Target, Arabidopsis thaliana mitochondrial formyltetrahydrofolate deformylase 1 (PURU1): GESLDSSVSPVLIPGVHVFHCQDAVGIVAKLSDCIAAKGGNILGYDVFVPENNNVFYSRSEFIFDPVKWPRSQVDEDFQTIAQRYGALNSVVRVPSIDPKYKIALLLSKQDHCLVEMLHKWQDGKLPVDITCVISNHERASNTHVMRFLERHGIPYHYVSTTKENKREDDILELVKDTDFLVLARYMQILSGNFLKGYGKDVINIHHGLLPSFKGGYPAKQAFDAGVKLIGATSHFVTEELDSGPIIEQMVESVSHRDNLRSFVQKSEDLEKKCLTRAIKSYCELRVLPYGTNKTVVF

Starting nanobody (VHH): EVQLVESGGGLVQPGGSLRLSCAASGFTFSSYAMAWYRQAPGKGRELVAGITESGWTSYAKSVKGRFTISRDNAKNTLYLQMNSLRPEDTAVYYCAKTGRRYGPFYYFDYWGQGTLVTVSS

Predicted complex (target, then binder):
């Protein structure tokens, strides 16, 4: 007879697979069959095929038994499919097995983004390891944020900078073991030499709706212009200021009843949420490069 | 400055072979994925073959089994061995290198000037 052996119940864990190739008939079927053949179950599946490019993008979320489908075999099986479609871009993450992304956070005077990220990180809502916080502003050890960092063993590095001495070699040494860098209101412009030397992604928060209101004072520009919408933009950093591929944008309505202080407060509230959402999307493999300066964000 | 210099193109008869080379400089070659693209007249660039920094390879369906991508990290050189060439393989072949990624994928944003391969009788 048949029996169910409850003592051998599988422990299912989540996996994410992202894929990019030239478009062809049957890609979704092949990818889904791969997961199903190993006993995995798809919980979500996103596809984007641009009208004019003949290319295919997908992101799948699934659960699987890592005893039945070992982590290295997951990589090999998806790579075999990538070879079938002539693709280099096939990436799997398994959050419960794979190391979290290591990040460093850079900021200047204002800490509203840092505080929000630390809060979300503490709550388990930001899937990163924060290796350090770097700032060109010194902070007293008795402040809430500095006590938080000390309590959690996160180093704070004061790196005094000027326009003439950005101390980028010092910063590069501090961040050499990170997976990507987060500019949480770091107001010094990173040079092309820094970006080349770092060689990994750098994600920024801009306090305005790019491409509008570039530069350092978007809230005042928006207030003076009499706008009815303000926003924040999180984007990848390139050598061209405030022009890298956009990851996330958030907006809020404003009116004649908002003074400059209200504009700034609303902008800061948008910035902290926008940056946090962008980092989470990046870590979940939702942000994929597309075209010359665009992203797919699943 | 990143430089990618292709060589080895030329005129060849159908069924023949060519080996393309790409001399790379200005970056740590072993740390980046590399690829060969081609562009036939009147068409867009298409990926022919790619090779990751760890040596994993991938090929377009039209060239699989006929072309082999390889890399020599000691010489900073990328190769494409092209066998059993067909008239459809006529194109300018470009060596390409990843820049910084913008997410999890390889994004090829550095290109050589290309080398012409003509397959005709």

Numbering runs sequentially along each chain, with no antibody scheme. All structures and binding outcomes here are computed, and none has been measured.

At the starting site, the binder's CDR3 lays Pro104 and Phe105 against a largely hydrophobic patch that includes target Val18, Phe19, Val91 and Leu288. The loop's backbone hydrogen-bonds to target Asn89 and Asp201. CDR2 meets target Gln79 and Gln83 on a helix, and Ala87 and Leu88 in the following loop. Each mutant is built on the best design so far, called the template.

The first mutant is S54R+R100E+Y107H. Binder Ser54 in CDR2 has no stable partner, while in CDR3 Arg100 rests on target Lys200, and Tyr107 touches target Pro289 and hydrogen-bonds to the Gly291 and Thr292 backbone. Predicted consequence: binding is roughly preserved, and the template stays. Arg54 forms a salt bridge with target Asp75, Glu100 only grazes target Leu195 and Thr238, and His107 disengages. The gain and losses may cancel.

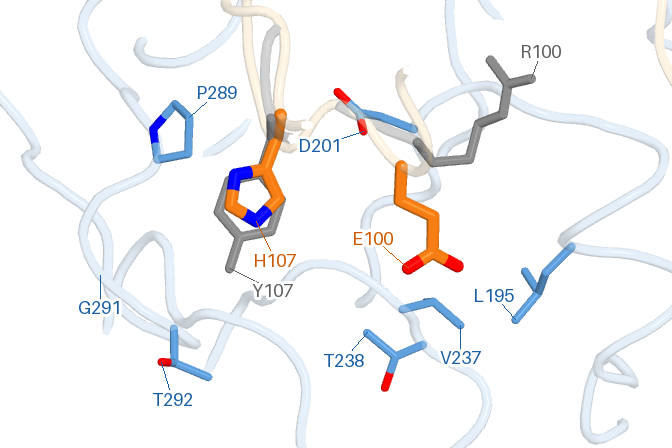
Y107H and R100E near target Leu195, Thr238 and Pro289, with old side chains gray, new ones orange and target residues blue. Each close-up shows one of several predicted models, with close polar atoms joined by dashes; some don't hold up in repeat predictions, and the text doesn't count them.

Y106T changes a CDR3 tyrosine that lies against target Asn89 and bonds to it through the backbone. The model says this edit greatly weakens the interface, so it is dropped. No reliable pose emerges. Threonine keeps the same backbone groups, but may be too small or, being β-branched, reshape the loop.

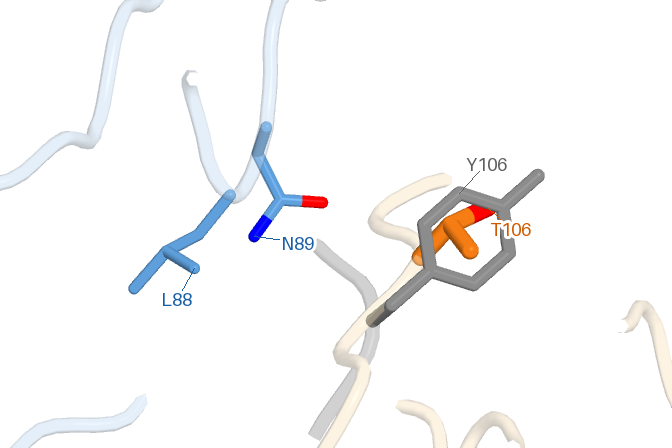
Y106T beside target Leu88 and Asn89.

Consider K97A+D109E, at two CDR3 positions without lasting target contacts. Relative to the template, predicted affinity is lowered, and the pair is discarded. Neither new residue engages the target. Elsewhere, binder Arg100 gains a salt bridge to target Asp201, while Trp56 leaves target Gln79 and Phe105 leaves target Pro289. An indirect shift of the loop is plausible, though neither edit is isolated.

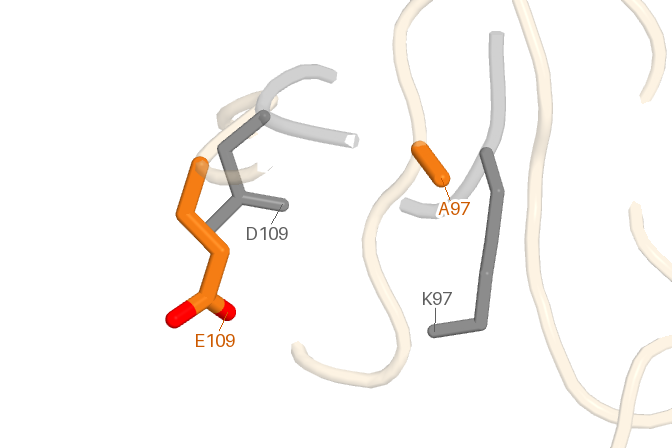
K97A and D109E, with no target residue close enough to draw.

Y32H+Y107R replaces an unengaged CDR1 tyrosine and the CDR3 tyrosine that contacts target Pro289, Gly291 and Thr292. Predicted consequence: strengthened binding, making this mutant the template. His32 brushes target Tyr198, Gly199 and Lys200, and Arg107 has no stable partner. The old Tyr107 contacts thus appear dispensable, but contacts at the edited positions do not explain the gain.

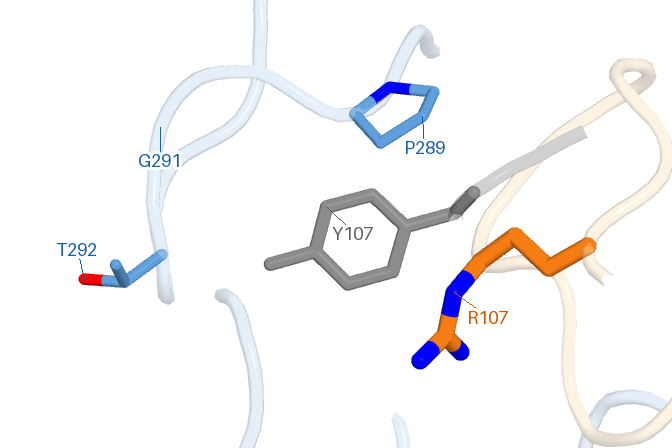
Y107R beside target Pro289, Gly291 and Thr292.

R100L+Y102V+F105I makes three CDR3 side chains aliphatic. In this template, Arg100 touches target Leu195 and Lys200, bonds to the Leu195 backbone and pairs with target Glu239. Tyr102 lies against target Phe236, Thr238 and Pro245, and Phe105 covers the hydrophobic patch. The model says the interface is greatly weakened, and the template stands. The mutant cannot be placed with confidence. Smaller side chains probably cannot replace the broad aromatic surfaces, although losing arginine may also matter.

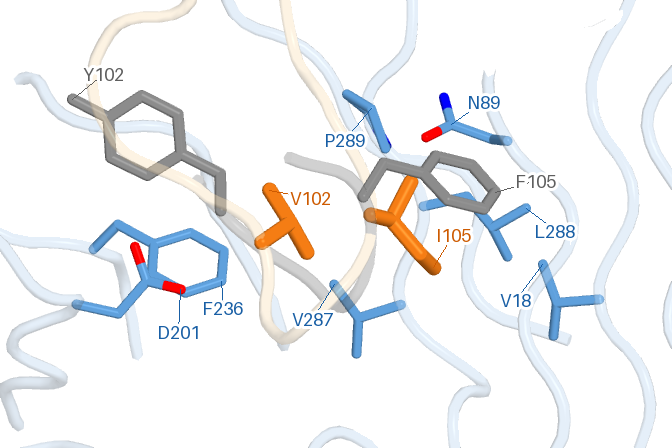
F105I and Y102V among target Val18, Asn89, Asp201, Phe236 and Leu288.

Consider S31D+K61E+K97A. Binder Ser31 in CDR1 grazes target Lys200, framework Lys61 has no stable partner, and Lys97 skims target Lys196 and Gly199. Predicted affinity is neither clearly raised nor lowered, so the template stays. Of the new residues, only Glu61 reaches the target, lightly, at Arg84. Binder Trp56 gains packing with target Ala82, Ala87 and Leu88, but Arg100 loses its salt bridge to target Glu239, possibly an even trade.

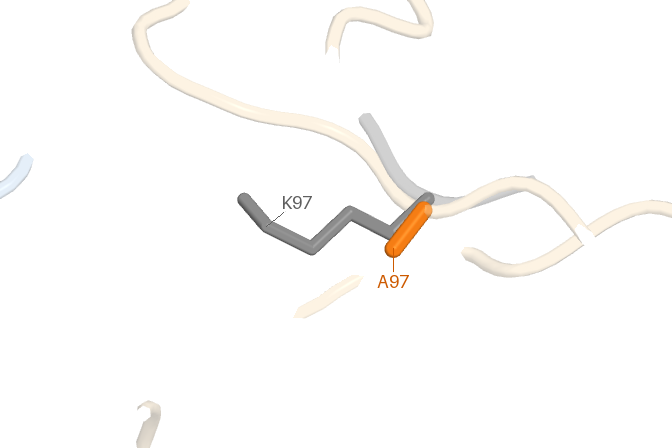
K97A, with the old binder laid onto the new pose and no target residue near enough to draw.

T57K+K61E+K97A combines the same two lysine edits with one at Thr57, a CDR2 residue without a steady contact. Predicted consequence: binding is about preserved, and the edits are not kept. Lys57 brushes target Gln83, and Glu61 target Arg84. Binder Lys64 gains a bond to the target Arg84 backbone, while Arg100 again loses target Lys200 and Glu239. Contact seems redistributed rather than improved.

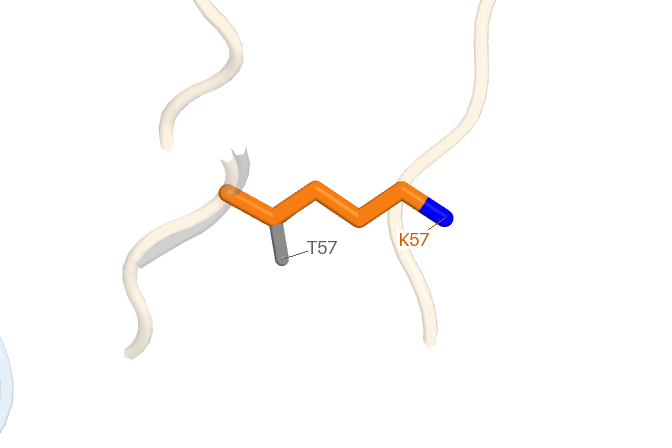
T57K, with the old binder overlaid on the new pose and no target residue in drawing range.

S54K changes only the unengaged serine in CDR2. The model says this edit strengthens the interface, and the mutant becomes the template. Lys54 forms a salt bridge with target Asp75. A long, positive side chain likely reaches a carboxylate that serine cannot. Arginine made the same bridge earlier, where accompanying edits may have masked a benefit.

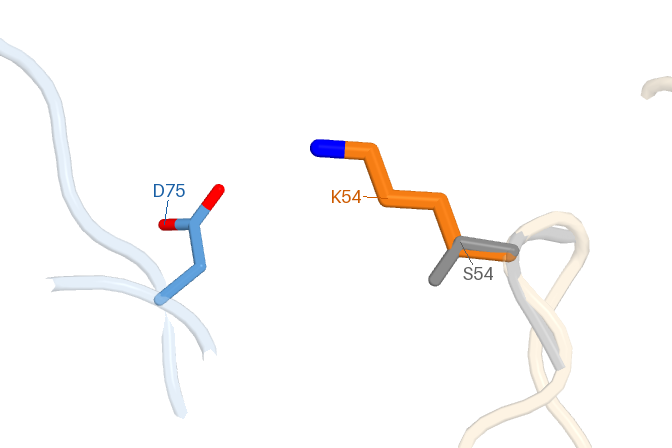
S54K beside target Asp75, with the old binder laid onto the new pose.

Consider S31D+K54S+K97A. Of these binder positions, only Lys54 now holds a target contact, its bridge to Asp75. Predicted affinity is lowered, and the template is retained. None of the new residues engages the target, and binder Arg100 loses its bond to the target Leu195 backbone. Removing the bridge is the likeliest cause, given the result for S54K alone.

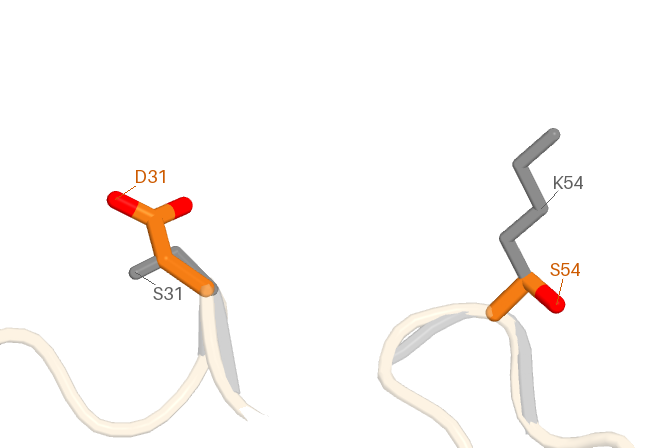
K54S and S31D, with the old binder overlaid on the new pose and no target residue close enough to show.

W56H+R100Y replaces the CDR2 tryptophan lying on target Glu76 and Gln79, and the arginine engaging target Leu195, Lys200 and Glu239. Predicted consequence: weakened binding, so both edits are dropped. His56 keeps only target Gln79, and Tyr100 keeps only packing with target Leu195. The smaller ring at 56 and the lost charge at 100 could each contribute.

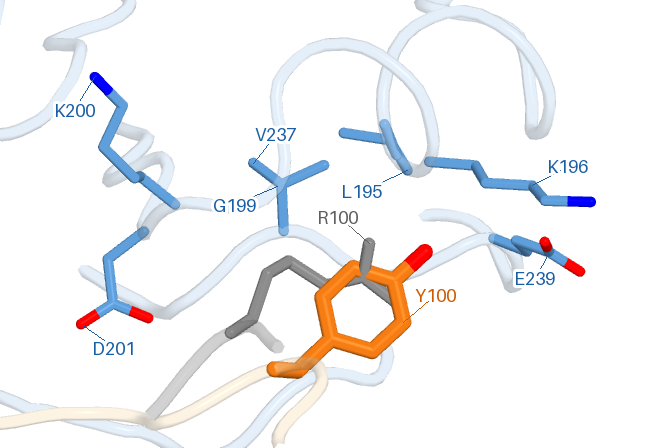
R100Y among target Leu195, Lys200, Asp201 and Glu239.

T52M+W56F+F105Y alters CDR2 Thr52, which touches target Leu88, along with Trp56 on the target helix and Phe105 on the hydrophobic patch. The model says the interface is much weaker, and the template stays. Met52 and Phe56 lose their hold, while Tyr105 retains most of the patch but not target Phe19 or Tyr57. A hydroxyl may be unwelcome there, but the CDR2 losses could matter as much.

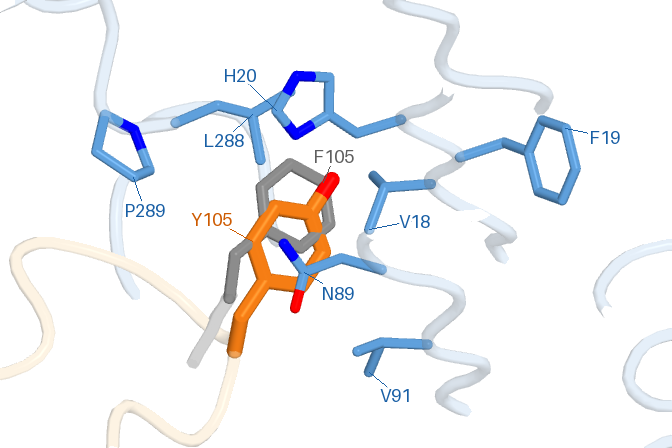
F105Y against target Val18, Phe19, His20, Val91 and Leu288.

Consider S31D+K61E+K97A again, now on the template carrying Lys54, where none of the three old residues has a stable target contact. Predicted affinity is slightly raised, and this mutant becomes the template. The new side chains also lack partners. Binder Ser58 and Lys64 gain hydrogen bonds to the backbone of target Ala87 and Arg84, respectively, while Arg100 loses its bond to target Leu195. The small benefit looks indirect and dependent on context, since the same set was neutral before.

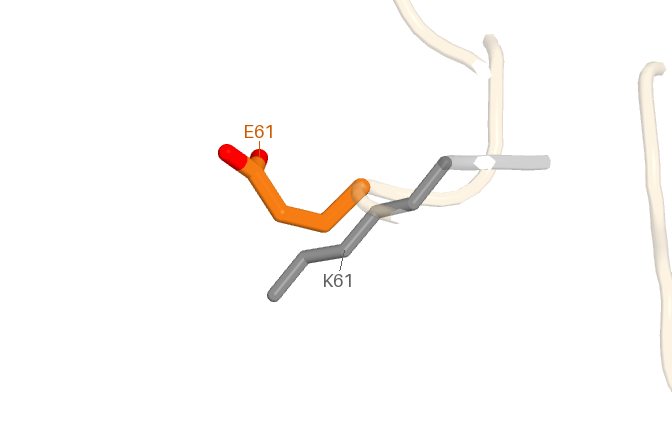
K61E, with no target residue near enough to draw.

T98E+D109Q edits two CDR3 residues that make no steady contact with the target. Predicted consequence: essentially preserved binding, with no change of template. Neither replacement finds a partner. Binder Arg101 loses its backbone bond to target Asp201 and Tyr106 leaves target Leu88, apparently at little cost.

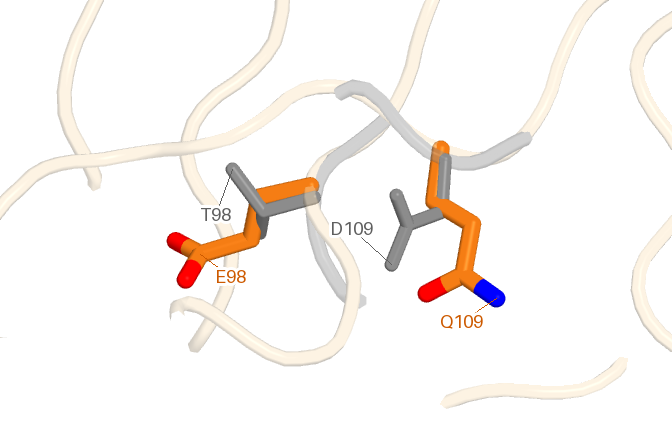
T98E and D109Q, with no target residue in drawing range.

R101K+Y106W changes two CDR3 residues whose backbones bond to target Asp201 and Asn89, respectively; Tyr106 also leans on target Leu88. The model says the interface is sharply weakened, and the pair is discarded. Lys101 scarcely reaches target Asp201. Trp106 keeps its backbone bond but loses target Leu88, and binder Ser58 lets go of target Ala87 and Leu88. The larger ring may displace CDR2, though its effect is not separated from that of R101K.

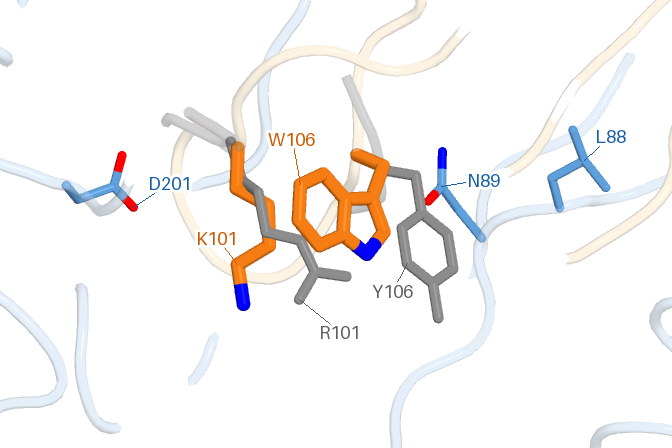
Y106W and R101K beside target Leu88, Asn89 and Asp201.

Consider S58N+E61D. Binder Ser58 in CDR2 nestles against target Gly86, Ala87 and Leu88 and bonds to the Ala87 backbone, while framework Glu61 has no stable partner. Predicted affinity is lowered, so the template stands. Asn58 keeps the same contacts and Asp61 makes none; binder Thr52 even gains packing with target Leu88, and Lys54 a bridge to target Asp75. The contacts do not explain the decline.

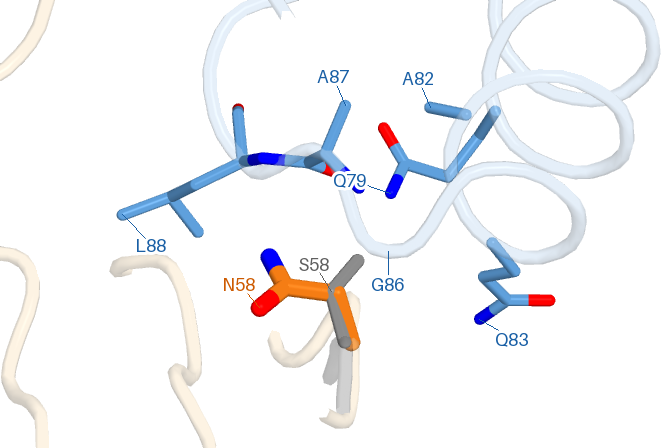
S58N near target Gln83, Gly86, Ala87 and Leu88.

The best design carries S31D+Y32H+S54K+K61E+K97A+Y107R. It is predicted to bind far better than the start, with moderate confidence in the modelled interface.

Final sequence: EVQLVESGGGLVQPGGSLRLSCAASGFTFSDHAMAWYRQAPGKGRELVAGITEKGWTSYAESVKGRFTISRDNAKNTLYLQMNSLRPEDTAVYYCAATGRRYGPFYRFDYWGQGTLVTVSS

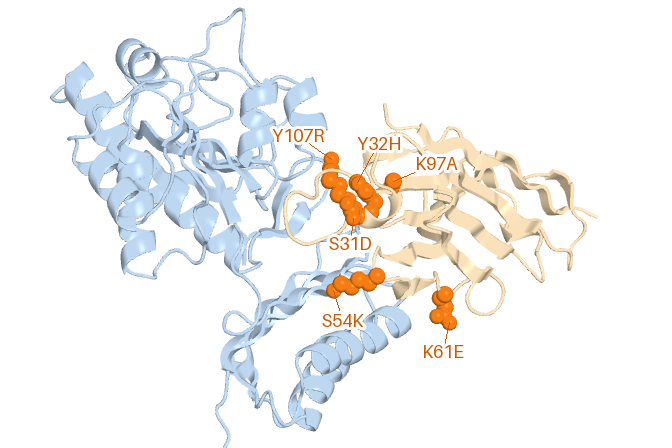
The whole final complex, with the target pale blue, the binder pale orange and side chains that differ from the start as orange spheres.

The predictions favor a binder whose CDR3 keeps Pro104 and Phe105 on the target's hydrophobic patch, Tyr102 against target Phe236, and Tyr106 and Phe108 on target Leu88, with backbone bonds to target Asn89 and Asp201. Around this core they favor arginine at binder position 100, tryptophan at 56 and a small serine at 58. Lysine at 54 is the one gain isolated by a single edit, probably through target Asp75, although that bridge is not steady in the final model. Binder position 107 needs no aromatic ring, and 31, 61 and 97 can tolerate changes of charge.

The predictions argue most directly against threonine at 106. They also disfavor combinations that shrink Trp56, Tyr102 or Phe105, add a hydroxyl at 105, or enlarge Ser58 or Tyr106, although the cost of each individual edit in those sets remains unresolved.